# Reading a minibinder's interface with hemerythrin

The target was a hemerythrin from Candidatus Accumulibacter, possibly a single domain of the full protein.

Target sequence: MESNLTGLLPEALLIGVPEIDVQHEEIFRRIEALKAKSFGSGPPSLDEFDSLLDYLEWHFASEERLALQRGVDFADHARVHQENLQTLRKTLRAVRDGSREVHSFLRYIEYWFERHITEEDKPFGDSLRSCTS

The binder was a 75-residue miniprotein.

Starting sequence: QLTRSQRRKLRRLINMFRFLMRAAKEKDPEIYERLIRFRESAIRRLSGAGSSAAIDRAKDDIADTLTDFFFELFN

Computed backbone of the complex, before any changes:
């Protein structure tokens, strides 16, 4: 039941960088809270989605700061961040306009973030640990 | 040939195809068949692209269409 994570990150999604792992857990916690709300009395407010995307952007900035501090090449990873944020904000506009469903958007964010950790953040974590000086 | 950035984005598209096809196979045979046909069309378009700009346009269009499939399947 990997697609329905609740509360805790599985060990496979931990990257071994405490600051980042804590932020990853917070992002999933927020996604789960929005999902629980949408099952209750209707869709979450759009302000709550804006808040989630703002936190995600801040999280990406934290990764870039760590990369700069450790001298890890981050150019390709930063480009992925920009593309993903642009896509998520565009999709949220479609939710605001009513052309896309809120529940599907939550599943989309969850899918995308799990893939992002696996494909980008885990290799990044390896690089950060290798560059300890 | 493909830049490192283009290769990365293509890998993400391939992974999304795989995810959607697996989910659709369980949930909706009609969407599954449409995904198979679209995958064939996407491969032909990428194989026929003659420039880096054409490859980028194709990837963006494919990503948009896969997003539509995602929202249709999980609506």
């Amino acid at each position: 039941m990997e697609s329905n994570l609740t509360g805790l990150l599985p060990e496979a999604l931990l990257i071994g960088v405490p600051e980042i792992d804590v932020q990853h857990e917070e992002i999933f916690r927020r996604i789960e809270a929005l999902k629980a709300k949408s099952f209750g009395s209707g869709p979450p407010s759009l302000d709550e989605f804006d808040s989630l995307l703002d936190y995600l952007e801040w999280h990406f900035a934290s990764e870039e700061r760590l990369a700069l501090q450790r001298g890890v090449d981050f150019a390709d990873h930063a480009r992925v961040h920009q593309e993903n944020l642009q896509t998520l904000r565009k999709t949220l506009r479609a939710v605001r306009d009513g052309s896309r469903e809120v529940h599907s958007f939550l599943r989309y964010i969850e899918y995308w973030f799990e893939r992002h950790i696996t494909e980008e953040d885990k290799p990044f974590g390896d690089s950060l640990r290798s560059c300890t000086s | 040939q493909l830049t490192r950035s283009q290769r990365r984005k293509l890998r993400r598209l391939i992974n999304m195809f795989r995810f959607l096809m697996r989910a659709a196979k369980e949930k909706d045979p009609e969407i599954y068949e449409r995904l198979i046909r679209f995958r064939e069309s996407a491969i032909r378009r990428l194989s026929g692209a003659g420039s880096s700009a054409a490859i980028d346009r194709a990837k963006d269009d494919i990503a948009d269409t896969l997003t539509d499939f995602f929202f249709e399947l999980f609506n």

The site was a mostly helical surface, where the target's Tyr108 and Tyr111 lay among charged residues such as Asp76, Arg100, Arg107 and Glu120. The binder approached it with helices 1 and 3. Every structure and binding outcome here was computed, and none was measured. Each round tested one binder substitution against the parent sequence, the best design up to that point.

## Round 1: Phe71Leu

Introducing Phe71Leu improved predicted binding. In helix 3, phenylalanine had touched the target's Thr91, Arg100, Ser104, Phe105 and Tyr108, whereas leucine kept only the first three. Binder residues 74 and 75 lost backbone hydrogen bonds to Ser104, but helix 1 gained contacts with the target's Arg79, Val80 and Glu83. The smaller side chain may have let the whole binder settle better. This variant became the parent.

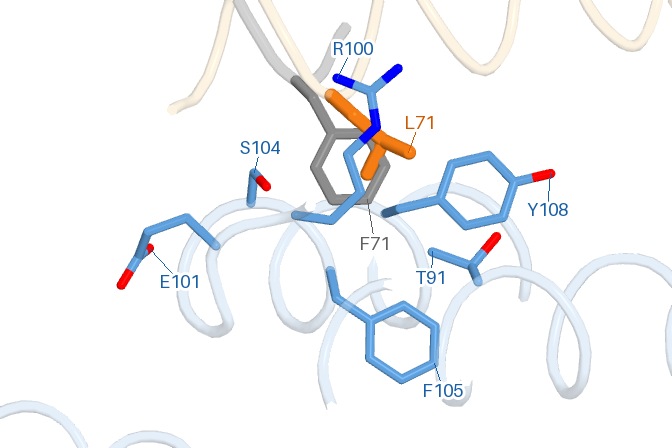
Phe71Leu near the target's Thr91, Arg100, Ser104, Phe105 and Tyr108, with the old side chain gray, the new one orange and target residues blue. These views use one predicted model apiece and draw its polar contacts as dashes; a bond that most other predictions lack is treated as absent in the text.

## Round 2: Phe70Ala

Phe70Ala left the design a far weaker predicted binder. Phenylalanine had rested against the target's Arg107, Tyr108 and Tyr111, and without it no reliable bound structure emerged. Alanine's methyl group presumably could not span that surface. The parent was kept.

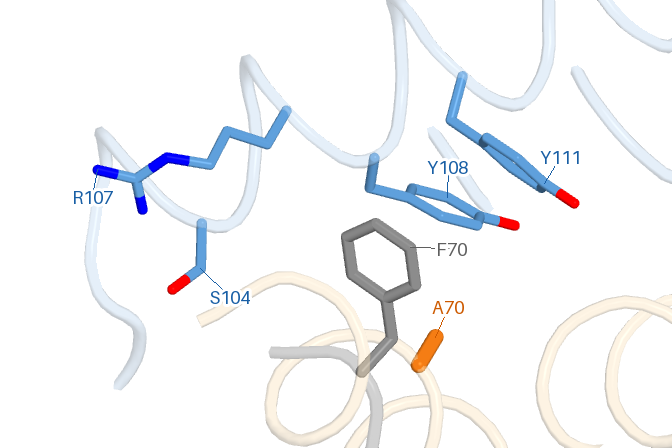
Phe70Ala beside the target's Ser104, Arg107, Tyr108 and Tyr111.

## Round 3: Arg18Lys

With Arg18Lys, predicted binding held about steady. Neither side chain made lasting contact with the target from this helix 1 position, and the positive charge was preserved. The substitution was not adopted.

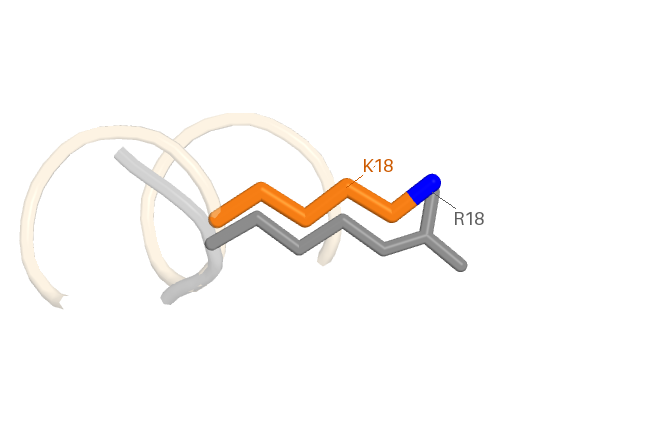
Arg18Lys, with no target residue close enough to draw.

## Round 4: Asn75Ser

Asn75Ser brought an improvement in predicted binding. Both residues, at the binder's C-terminal tip, touched the target's loop residue Glu101, so the contacts did not explain the gain. Ser75 was carried forward.

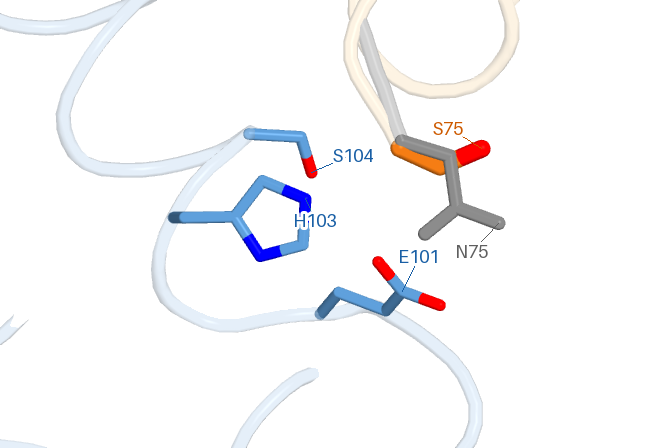
Asn75Ser near the target's Glu101, His103 and Ser104.

## Round 5: Arg12Tyr

Arg12Tyr made the design a weaker predicted binder. From helix 1, arginine had lain against the target's Val80 and Glu119 and formed a salt bridge with Glu120. Tyrosine met Trp112 and Arg115 instead. Although the binder's Arg11 picked up a salt bridge to Glu119, a neutral ring apparently suited this acidic patch less well. Arg12 stayed.

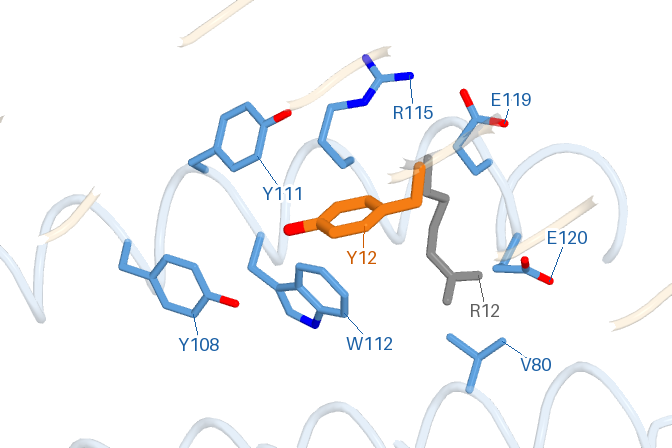
Arg12Tyr among the target's Val80, Trp112, Arg115, Glu119 and Glu120.

## Round 6: Arg8Gly

Predicted binding was roughly unchanged by Arg8Gly. Glycine gave up arginine's salt bridge to the target's Glu120, and the binder's Arg12 slipped off Val80. Exposed salt bridges often contribute little because water competes for the charges, which may have applied here. The parent was retained.

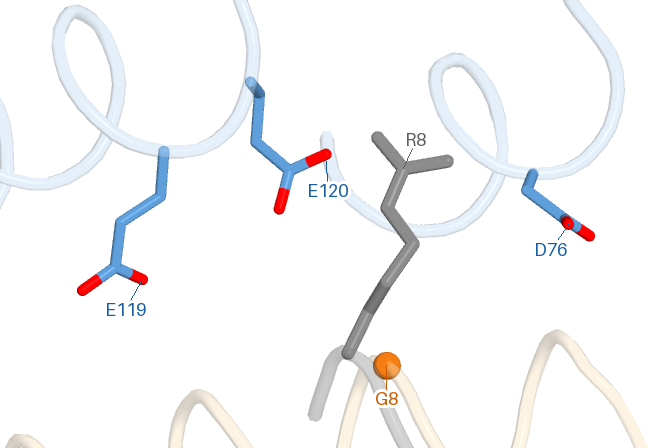
Arg8Gly near the target's Asp76, Glu119 and Glu120.

## Round 7: Phe19Glu

Introducing Phe19Glu caused a steep decline in predicted binding. Phenylalanine had packed against the target's Tyr111, and glutamate still touched it, even adding a hydrogen bond. Further along helix 1, however, contacts with the target's Asp76, Arg79 and Val80 disappeared. A carboxylate was probably a poor replacement for a broad aromatic face, and it was discarded.

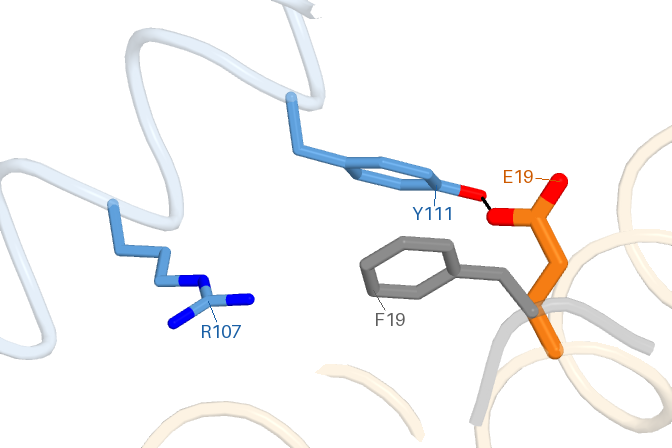
Phe19Glu beside the target's Arg107 and Tyr111.

## Round 8: Thr67Val

Thr67Val left the design a stronger predicted binder. Threonine in helix 3 had touched the target's Tyr108; valine kept that contact and added Thr87. The two side chains have nearly the same shape, so exchanging a hydroxyl for a methyl likely improved nonpolar packing. Val67 joined the parent sequence.

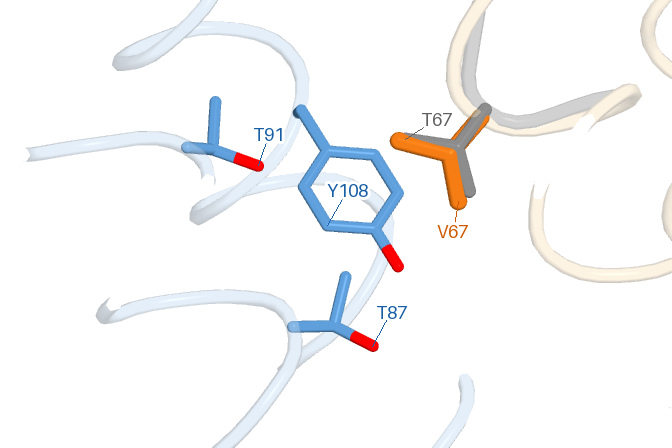
Thr67Val near the target's Thr87, Thr91 and Tyr108.

## Round 9: Phe19Leu

With Phe19Leu, predicted binding deteriorated sharply. Where phenylalanine had met the target's Tyr111, leucine yielded no dependable complex. Being hydrophobic was apparently insufficient here, pointing to a need for a ring's size or flatness. Phe19 remained.

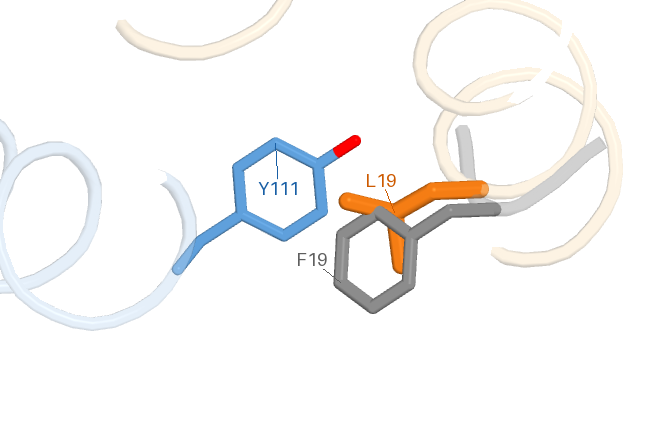
Phe19Leu next to the target's Tyr111.

## Round 10: Leu71Phe

Restoring the original residue with Leu71Phe produced a large decline in predicted binding. The ring regained the target's Phe105 and Tyr108, and the binder's Phe74 recovered its backbone hydrogen bond to Ser104. An unfavorable approach of the binder's Asp60 to the target's Glu83 also vanished, but Val67 lost Thr87. These changes did not readily explain so large a drop, though the extra bulk may have shifted helix 3. Leu71 was kept.

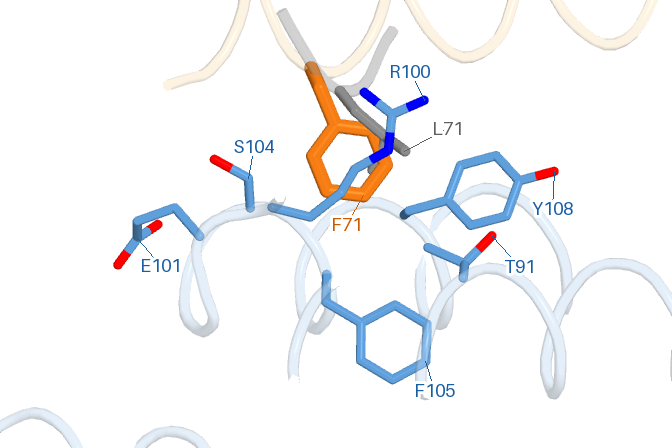
Leu71Phe among the target's Thr91, Arg100, Ser104, Phe105 and Tyr108.

## Round 11: Leu71Pro

Leu71Pro made the design a much weaker predicted binder. Leucine had contacted the target's Thr91, Arg100 and Ser104, while the proline variant had no convincing placement. Proline lacks a backbone amide hydrogen and may have distorted helix 3, besides removing leucine's reach. The parent stood.

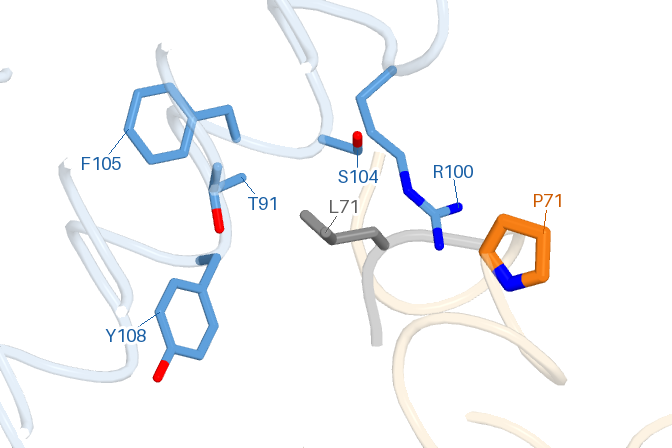
Leu71Pro laid onto the earlier design's pose, near the target's Thr91, Arg100 and Ser104.

## Round 12: Met16Lys

Predicted binding worsened with Met16Lys. Methionine in helix 1 had nestled against the target's Tyr108 and Tyr111, but lysine only grazed Tyr111. The binder's Arg12 also lost Val80 and a salt bridge to Glu83. Lysine is similarly long and flexible, so its charge was the likely problem. Met16 stayed.

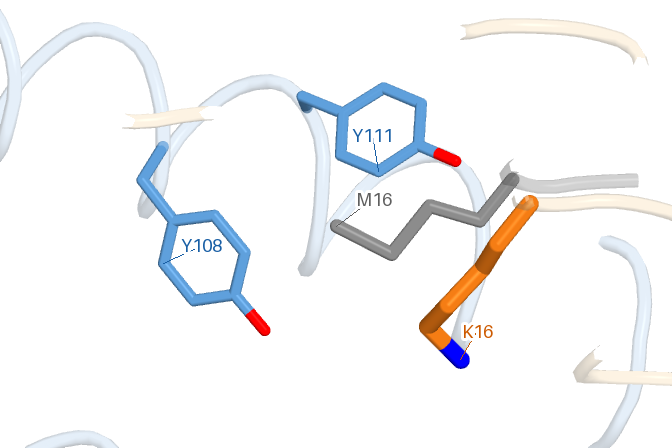
Met16Lys beside the target's Tyr108 and Tyr111.

## Round 13: Phe70Asn

Introducing Phe70Asn sharply reduced predicted binding. As with alanine, no credible complex formed. A short polar amide seemingly could not replace the ring's packing against the target's Arg107, Tyr108 and Tyr111. The substitution was dropped.

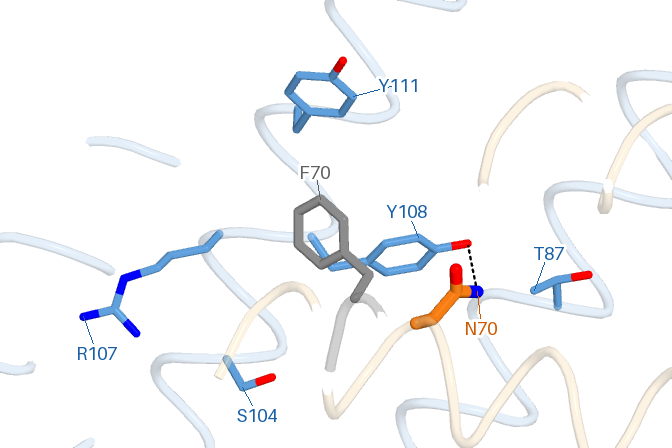
Phe70Asn near the target's Arg107, Tyr108 and Tyr111.

## Round 14: Val67Asn

Val67Asn left the design a weaker predicted binder. Asparagine still touched the target's Tyr108 and formed a hydrogen bond with it, but lost valine's contact with Thr87. Together with round 8, this suggested that nonpolar packing mattered more here than hydrogen bonding. Val67 was retained.

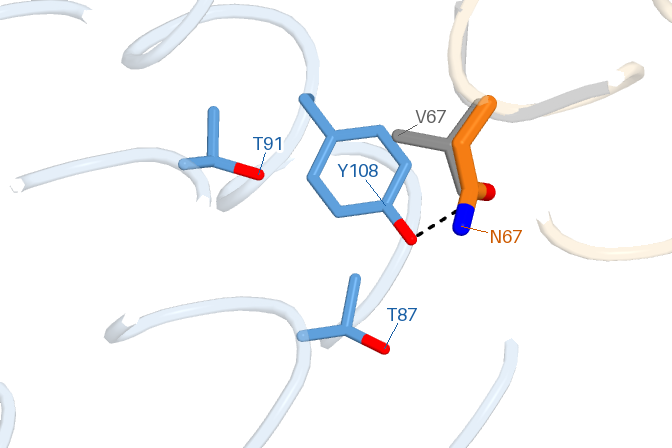
Val67Asn beside the target's Thr87, Thr91 and Tyr108.

## Round 15: Phe70Met

With Phe70Met, predicted binding fell steeply. Methionine reached both target tyrosines but missed Arg107. The binder's Leu71 gained Tyr108 and Phe74 gained a backbone hydrogen bond to Arg107, yet Met16 lost Tyr111, Arg12 lost Val80 and Glu83, and Lys27 drew near the like-charged Arg107. A flexible chain apparently could not hold the interface as the ring had. Phe70 stayed.

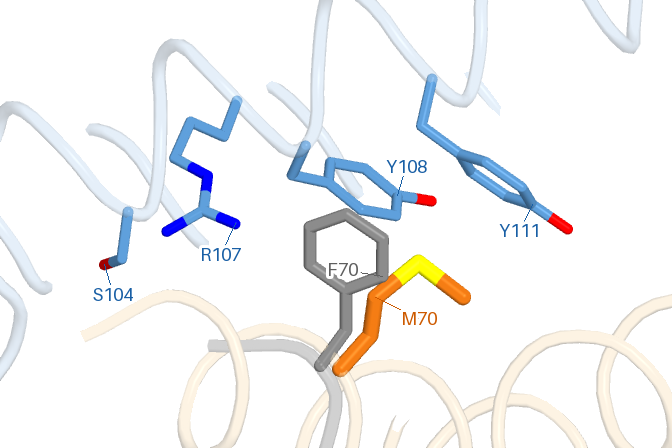
Phe70Met among the target's Ser104, Arg107, Tyr108 and Tyr111.

## Round 16: Phe19Trp

Phe19Trp gave little shift in predicted binding. Tryptophan preserved the packing against the target's Tyr111, although the binder's Arg12 lost Val80 and Glu83. Set beside glutamate and leucine, this supported a preference for an aromatic ring. The parent was unchanged.

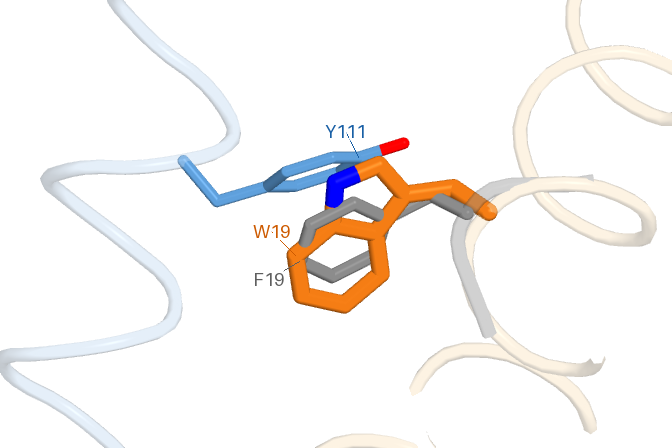
Phe19Trp against the target's Tyr111.

## What this target wanted from a binder

The best design came from round 8 and combined Phe71Leu, Asn75Ser and Thr67Val. Its interface was modelled with confidence, and its predicted binding was far better than the starting design's.

Final sequence: QLTRSQRRKLRRLINMFRFLMRAAKEKDPEIYERLIRFRESAIRRLSGAGSSAAIDRAKDDIADTLVDFFLELFS

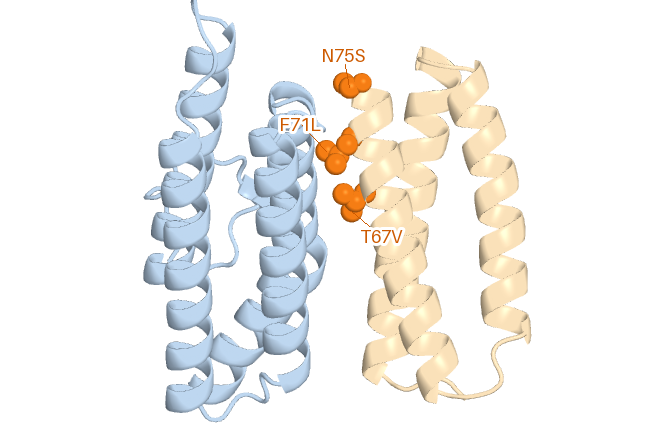
The final complex, with the target pale blue, the binder pale orange and side chains that differ from the start as orange spheres.

The predictions favored a nonpolar core around the target's Tyr108 and Tyr111. On the binder, that meant phenylalanine at 70, an aromatic ring at 19, methionine over lysine at 16, and valine over polar residues at 67. Position 71 did best with medium-sized leucine, and serine was preferred to asparagine at 75 for unclear reasons.

Around that core, they favored keeping the binder's Arg12 facing the target's Glu83 and Glu120, while positions 8 and 18 tolerated the changes tried. They argued against polar or charged residues in the core, nonaromatic replacements at 19 or 70, and phenylalanine or proline at 71. Extra hydrogen bonds to the target's tyrosines did not make up for lost nonpolar surface.